The target was a dihydroneopterin aldolase/epimerase domain-containing protein from Bacteroidota, possibly a single domain of it: MSSGLKTILRIDNIRVKAYHGWYESERKIGGMYSISIKITKMTAADTSFQDINQTINYEEIHTRVVAVMKEEFKLIEHCCKTLFDNLKPLGDDAQWEVTLVKEEVPIKHVGYTSFTVTG

The starting design was a 64-residue minibinder: GKLNKKEFKKKLKQLKKDYKKNVKDLKKLHRKNPGEGPPGMKEFDLRMEKKFFKMDIEELKRRQ

The two are predicted to dock like this:
Amino acid sequence: MSSGLKTILRIDNIRVKAYHGWYESERKIGGMYSISIKITKMTAADTSFQDINQTINYEEIHTRVVAVMKEEFKLIEHCCKTLFDNLKPLGDDAQWEVTLVKEEVPIKHVGYTSFTVTG
Amino acid sequence: GKLNKKEFKKKLKQLKKDYKKNVKDLKKLHRKNPGEGPPGMKEFDLRMEKKFFKMDIEELKRRQ
């Protein structure tokens, strides 16, 4: 096996306004969220990366992220798992790490909260 | 889409009105609760609303 290369593709800081949150007012007013994605794959050493089909389509990732973020979730854990489940089929043979950040929270002195799903 | 001139002016006026009311409500809340302890969820909601009114005004102007 010419196992060759470990590759890491990152799409970081997809920032969107979304209507998630435990409190009803959060789901009415909205909040700012960011999503970061890390995809780790073992790739044949002779892969040139000249063709789009040698990598994962960034535009499809963005489309799926935006679609999930249009739904309403009470918990970022549920939202993040849903993001992971929708993205994983784009590269089922790779390891995915999906992080969702809730950039402002109604907790004094807490800057943000985040949740990560990996698999 | 892009609004015609009349629709743009009307929407901008309403957003600015909402922003000014929000700022006034936030100032009132802070006067009634002086010190370091803001009154929790209500203060947070007003701050988030203020942020989004400001963002909406800026986005409306950018698209015209």
């Amino acid at each position: 096996m010419s196992s060759g290369l470990k590759t890491i593709l990152r799409i970081d800081n997809i920032r969107v306004k979304a209507y998630h949150g435990w409190y009803e007012s959060e789901r009415k007013i909205g909040g700012m969220y960011s999503i970061s994605i890390k995809i780790t794959k073992m790739t044949a050493a002779d892969t040139s990366f000249q063709d789009i089909n040698q990598t994962i389509n960034y535009e499809e990732i963005h489309t799926r992220v935006v679609a999930v973020m249009k739904e309403e979730f009470k918990l970022i854990e549920h939202c993040c798992k849903t993001l992971f489940d929708n993205l994983k089929p784009l590269g089922d043979d790779a390891q995915w790490e999906v992080t969702l950040v809730k950039e402002e929270v109604p907790i004094k002195h807490v800057g943000y909260t985040s949740f990560t799903v990996t698999g | 889409g892009k609004l015609n001139k009349k629709e743009f002016k009307k929407k901008l006026k309403q957003l600015k009105k909402d922003y000014k009311k929000n700022v006034k409500d936030l100032k009132k809340l802070h006067r009634k609760n002086p010190g370091e302890g803001p009154p929790g969820m209500k203060e947070f909601d007003l701050r988030m609303e203020k942020k989004f009114f400001k963002m909406d005004i800026e986005e409306l102007k950018r698209r015209q």

The site centred on a short target helix carrying Ser25, Glu26 and Ile29, with neighbouring strands and a loop running from Glu104 to Pro106. The binder, two helices joined by a loop, faced it mainly with the second helix. Binder Met41 lay against target Tyr23, Glu26 and Pro106, Phe44 and Met48 met the Glu104 loop, and Asp45 hydrogen-bonded to target Ser25. Binder Asp45, Glu49 and Phe52 gathered around target Ile29, while Lys51 formed a salt bridge with target Glu104, close to the like charge of target Arg15.

All structures and effects on binding here were a prediction model's judgments, not measurements. Each variant was made from the running best, initially the starting design, and all mutations were in the binder.

Glu36Val + Met41Phe ranked far worse than the starting design. Glu36 had made a backbone hydrogen bond to target Lys108, and Met41 had rested on target Tyr23, Glu26 and Pro106. With both replaced, the model could not place the binder reliably, and this variant alone could not divide the blame.

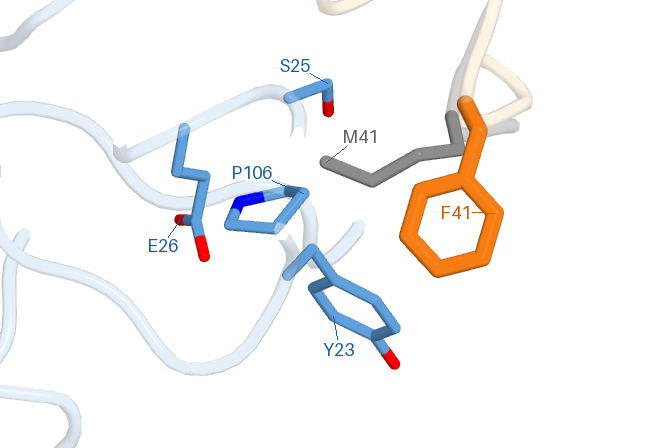
Met41Phe overlaid on the earlier pose, with the old side chain gray, the new one orange, and target Tyr23, Ser25, Glu26 and Pro106 blue. Here and below, any dashes link polar atoms that lie close in one sampled model; the description keeps to bonds found in a majority of the models.

Met41Phe alone was predicted to bind far worse, so this mutation was enough to unsettle the modelled complex. Methionine is slender and flexible, whereas phenylalanine carries a broad, rigid ring. The space between target Tyr23 and Pro106 probably demanded a particular shape as well as a hydrophobic side chain.

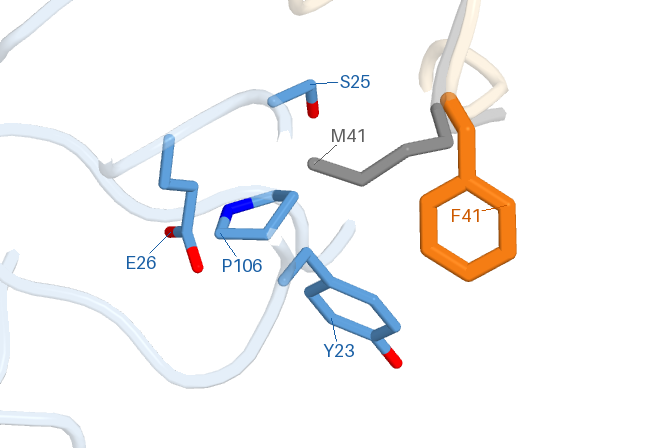
Met41Phe on the earlier pose, among target Tyr23, Ser25, Glu26 and Pro106.

Glu36Val alone came out behind in the prediction, though less severely. The backbone hydrogen bond to target Lys108 disappeared, and valine found no lasting partner. A side chain branched next to the backbone can restrict a loop's shape, which may explain the loss.

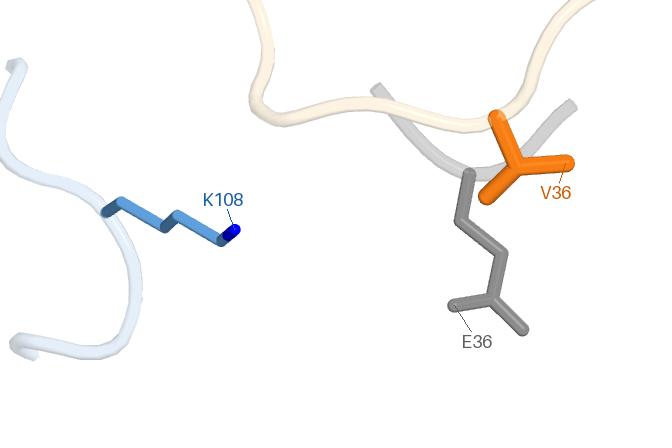
Glu36Val beside target Lys108.

Leu26Ile made the design far less likely to bind, by the model. Leu26, in the first helix, had no consistent contact with the target, yet the variant had no dependable placement. The contacts did not explain this result.

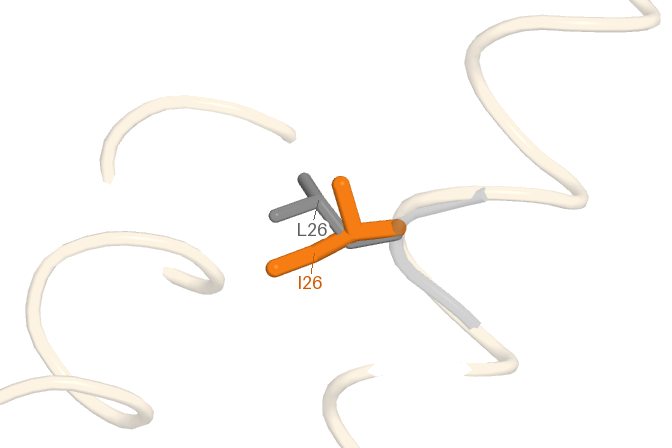
Leu26Ile on the earlier pose, with no target residue near enough to draw.

Leu26Ile + Met41Phe ranked far worse. Each mutation had already left the binder's position uncertain when tried alone, and neither compensated for the other in combination.

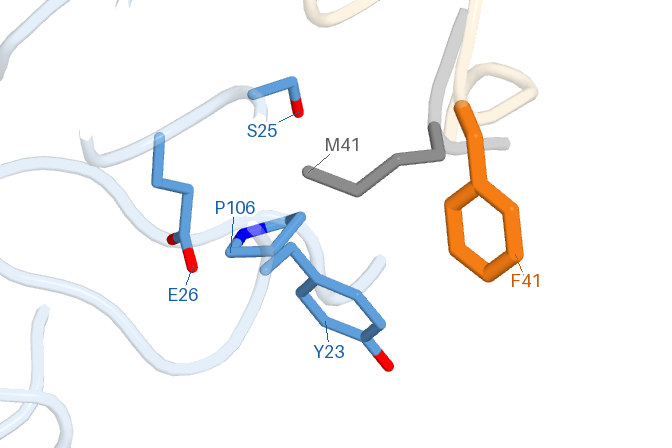
Met41Phe from this pair, overlaid on the earlier pose near target Tyr23, Ser25, Glu26 and Pro106.

Met41Arg was predicted to be very damaging. Arginine could in principle pair with target Glu26, but no convincing complex emerged. Its charged tip was probably a poor replacement for methionine against the rings of target Tyr23 and Pro106, even on a long, flexible chain.

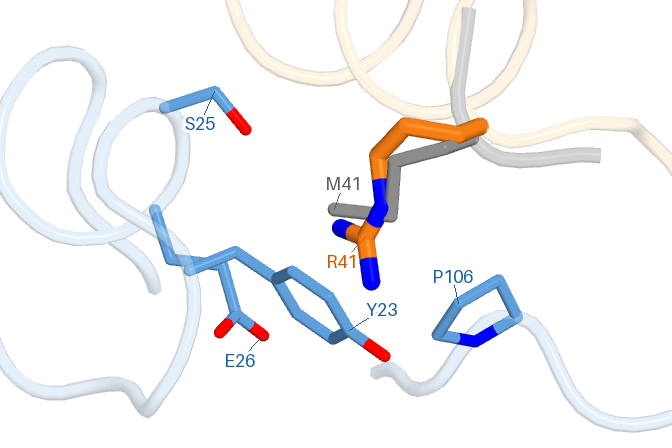
Met41Arg with target Tyr23, Ser25, Glu26 and Pro106.

Phe52Val fell far behind in the prediction. The phenylalanine had covered target Lys17, Ile29, Gly30, Gly31 and Met32, and without it the model settled on no clear arrangement. Glycines leave the backbone exposed for a flat ring to lie on, and valine was probably too short to span that surface.

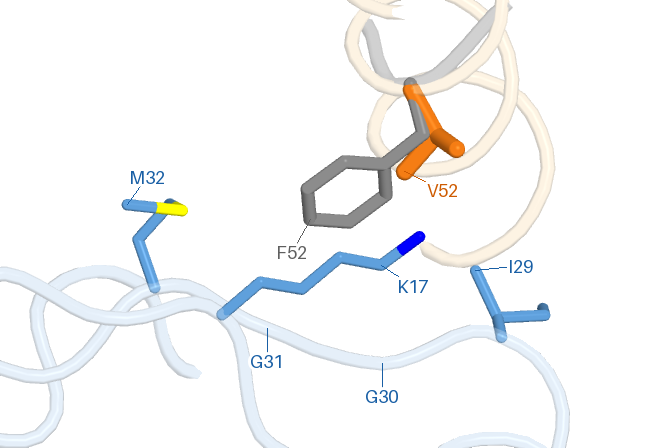
Phe52Val on the earlier pose, facing target Lys17 and Ile29 through Met32.

Gly37Glu ranked about level with the running best and was not kept. This loop position only grazed target Lys108, before and after the mutation. Placing an acid near a lysine did not by itself produce a salt bridge.

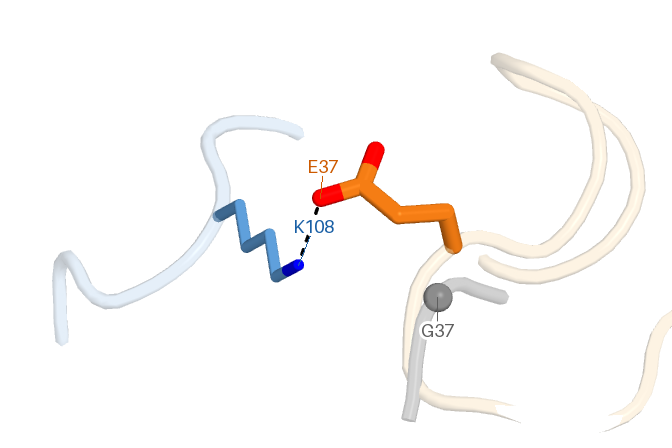
Gly37Glu near target Lys108.

With Lys2Arg + Met41Phe, predicted binding was far worse. Lys2 had no regular partner on the target, and the variant could not be positioned with confidence. Met41Phe had done the same alone, so the pair revealed little about Lys2Arg except that it offered no rescue.

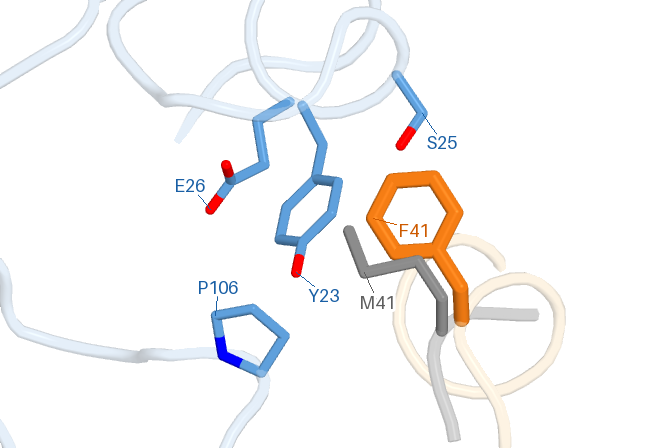
Met41Phe from this variant, set on the earlier pose beside target Tyr23, Ser25, Glu26 and Pro106.

Met41Thr was far less likely to bind, by the model, and its placement was unresolved. Threonine is short, branched and polar, and probably could not reach across target Tyr23, Glu26 and Pro106. Aromatic, charged and small replacements had now all fared badly, suggesting that methionine's reach, flexibility and nonpolar character mattered together.

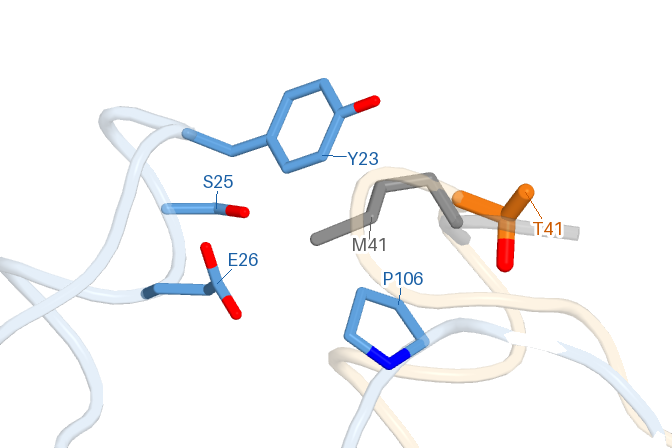
Met41Thr on the earlier pose, with target Tyr23, Ser25, Glu26 and Pro106.

Pro38Tyr + Phe52Val ranked far worse. Pro38 had only brushed target Lys108, whereas Phe52 had covered the patch around target Gly30 and Gly31. No reliable complex was predicted, as with Phe52Val alone, so the effect of the tyrosine could not be read.

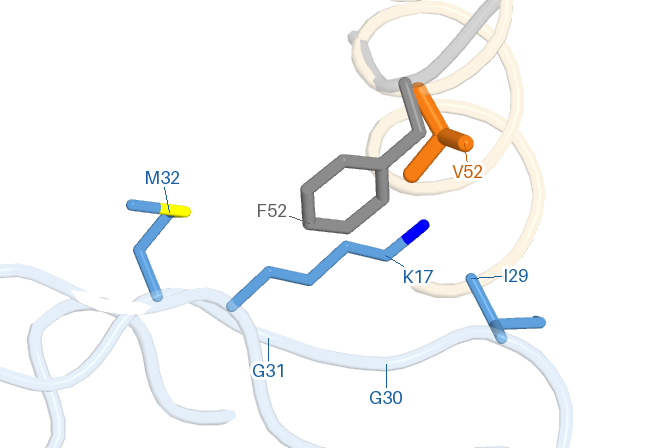
Phe52Val from this pair, overlaid on the earlier pose by target Lys17 and Ile29 through Met32.

Glu49Leu was predicted to bind far better and became the running best. Both side chains lay against target Ile29, but leucine offered it a hydrophobic partner, probably sparing the cost of partly burying a charge. The first helix also joined the interface, with binder Leu26 meeting target Ile29 and binder Leu29 meeting target Glu24 and Ser25. The backbone hydrogen bond from Glu36 to target Lys108 was lost, so it was evidently dispensable in this arrangement.

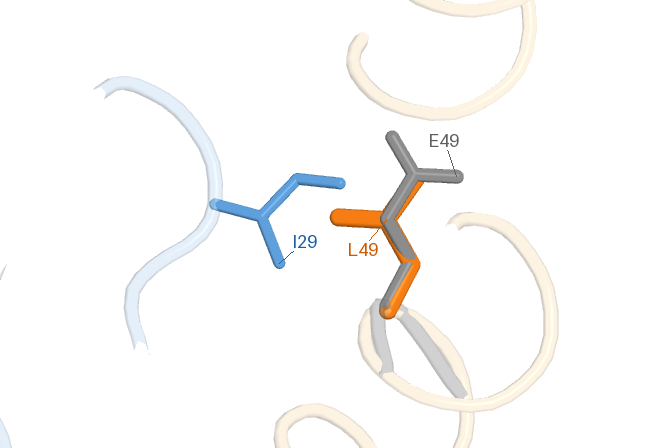
Glu49Leu against target Ile29.

Leu12Val + Glu59Asp, made with Leu49 in place, was predicted to be tolerated, ranking about the same. Neither position engaged the target steadily before or after these conservative mutations. The pair was not carried forward.

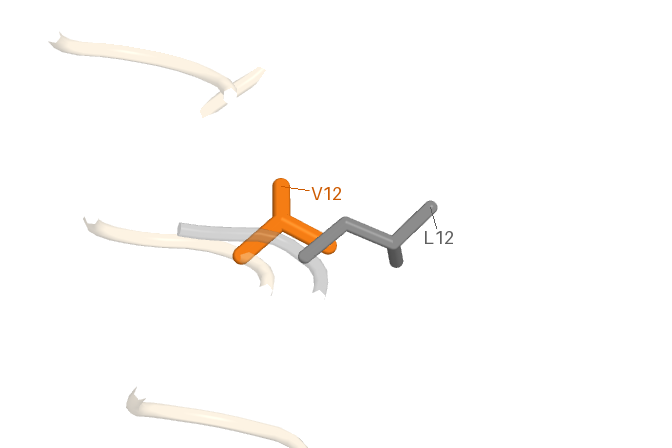
Leu12Val, with no target residue close enough to show.

Leu49Phe came out behind the running best in the prediction. The ring still touched target Ile29, so a lost contact was not the explanation. Leucine's smaller, aliphatic shape may simply have fitted better in a space shared with other binder side chains.

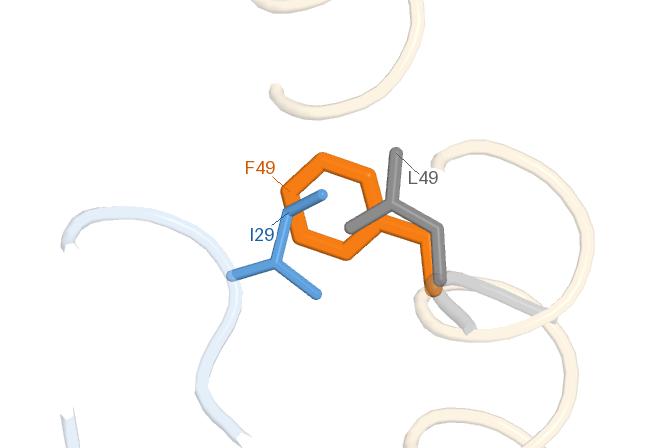
Leu49Phe next to target Ile29.

Phe44Lys + Lys51Glu was predicted to bind worse. Phe44 had lain across target Glu104, Val105 and Pro106, whereas Lys44 made only a salt bridge to Glu104. Position 51 gave up its own bridge to Glu104 and touched Pro106 instead. Binder Met48 gained contact with target Ile29, but Pro38 and Met41 came away from target Pro106, and Met41 from target Glu26 too. The relocated salt bridge apparently did not make up for the lost packing, although neither mutation was tested alone.

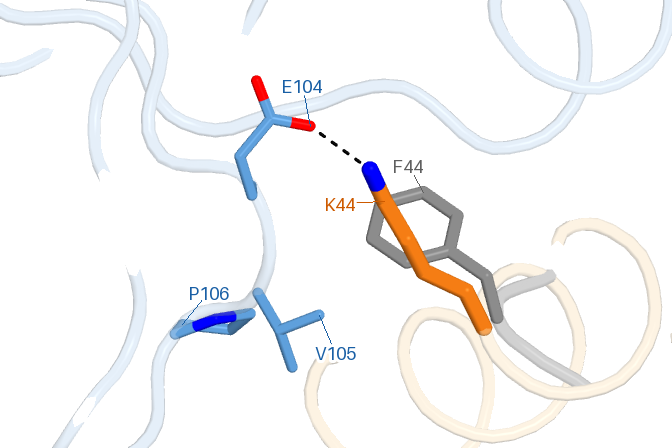
Phe44Lys with target Glu104, Val105 and Pro106.

Asp45Gln + Phe52Asn ranked worse. Gln45 kept the hydrogen bond to target Ser25 and the contact with Ile29, but Asn52 merely skimmed target Lys17, leaving the rest of the ring's patch. Binder Asp25 gained a salt bridge to target Lys28, which also came near the like charge of binder Lys21, and Pro38 lost contact with target Tyr23. Removal of the ring was the likelier cause, given the result for Phe52Val, though this pair did not isolate it.

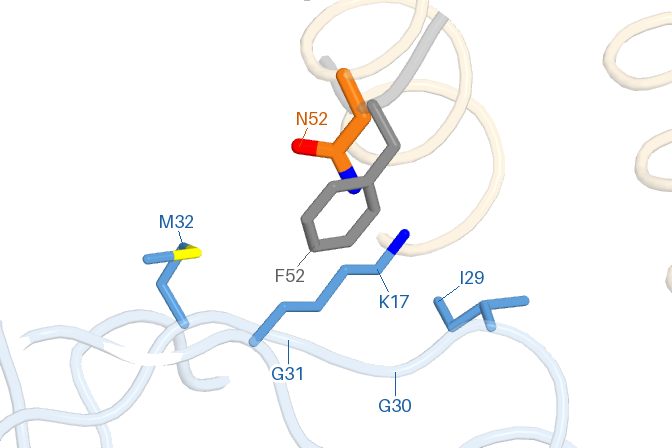
Phe52Asn facing target Lys17 and Ile29 through Met32.

Arg31Lys left the prediction essentially unchanged and was not adopted. The mutation preserved the positive charge at a first-helix position with no stable target contact. Nearby, binder Leu29 lost touch with target Glu24, at no evident cost.

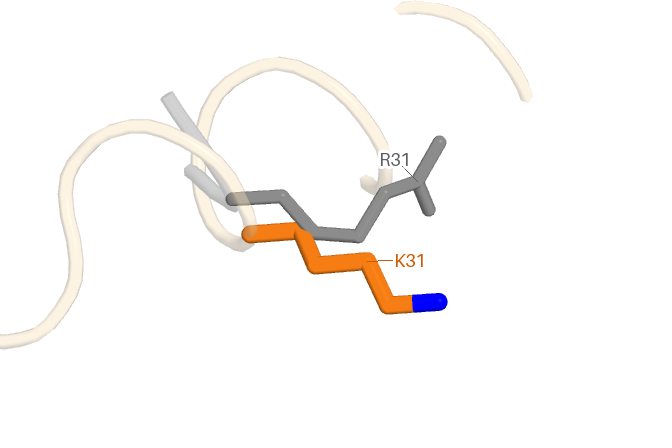
Arg31Lys, with no target residue within drawing distance.

Leu26Ile + Met48Gln was predicted to be advantageous and became the running best. Ile26 kept the contact with target Ile29 and added one with Ser25. Gln48 lay against target Glu104 as methionine had, and also hydrogen-bonded to it, an amide being a natural donor for a carboxylate. Either mutation, or both, could have supplied the gain. Leu26Ile had been very damaging in the starting design, so its effect appeared to depend on context, perhaps on the first helix already touching the target.

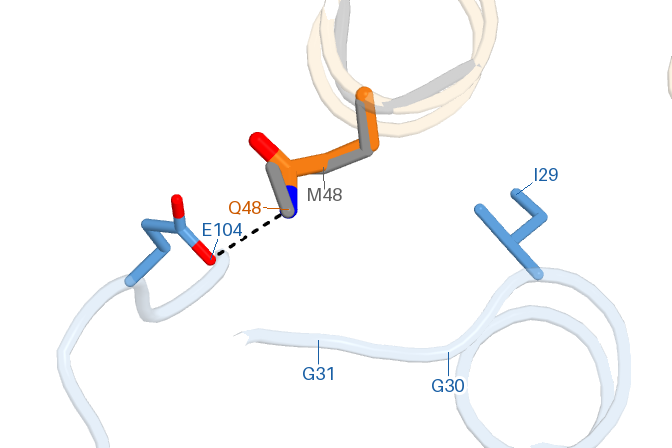
Met48Gln with target Ile29, Gly30, Gly31 and Glu104.

Phe44Asn + Leu49Glu was far less likely to bind, by the model. The pair removed the ring from the target's Glu104 to Pro106 loop and returned a charge to the position facing target Ile29, leaving no trustworthy placement. Undoing Glu49Leu probably contributed, but the share due to Phe44Asn could not be separated.

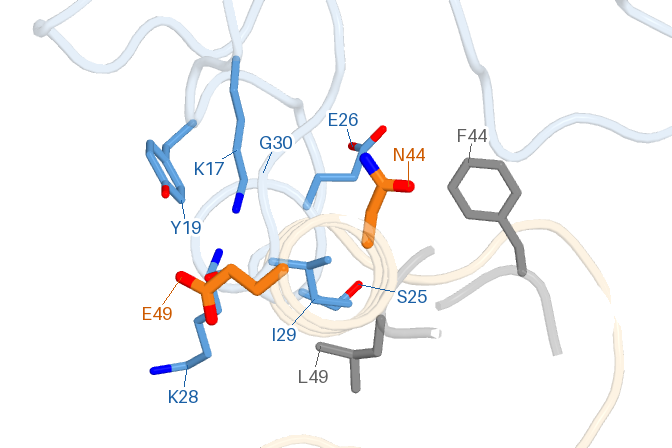
Phe44Asn + Leu49Glu on the earlier pose, with target residues including Lys17, Tyr19, Ser25, Glu26 and Ile29.

The best design overall carried Leu26Ile + Met48Gln + Glu49Leu. It ranked far better than the start, and its interface was predicted with confidence.

Its sequence was: GKLNKKEFKKKLKQLKKDYKKNVKDIKKLHRKNPGEGPPGMKEFDLRQLKKFFKMDIEELKRRQ

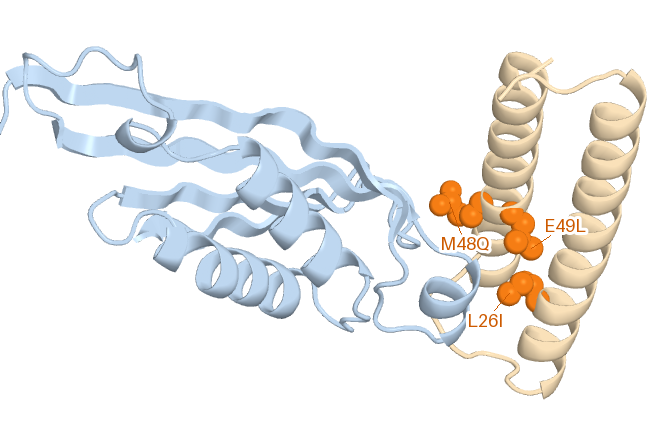
The whole final complex, with the target pale blue, the binder pale orange, and side chains that differ from the start as orange spheres.

Taken together, the predictions favored a binder that surrounded target Ile29 with hydrophobic side chains. Leucine at binder position 49 gave the clearest gain, ranking above both glutamate and phenylalanine. On the same helix, the model preferred flexible methionine at 41, against target Tyr23, Glu26 and Pro106, and a flat aromatic ring at 52, over target Gly30 and Gly31. Phenylalanine at 44, on the target's Glu104 to Pro106 loop, also appeared valuable, although it was only replaced in paired mutations. Binder Ile26 and Leu29 extended the interface from the first helix, with isoleucine favored only alongside Gln48 and Leu49.

Around this core, the favored design matched polar groups to the target: binder Asp45 hydrogen-bonded to Ser25, while Gln48 and Lys51 offered Glu104 a hydrogen bond and a positive charge. The mutations tried at binder positions 12, 31, 37 and 59 made little difference. The predictions argued against a ring, a charge or a short side chain at 41, a small side chain at 52, a charge or a bulky ring at 49, and combinations that traded Phe44 for a polar residue.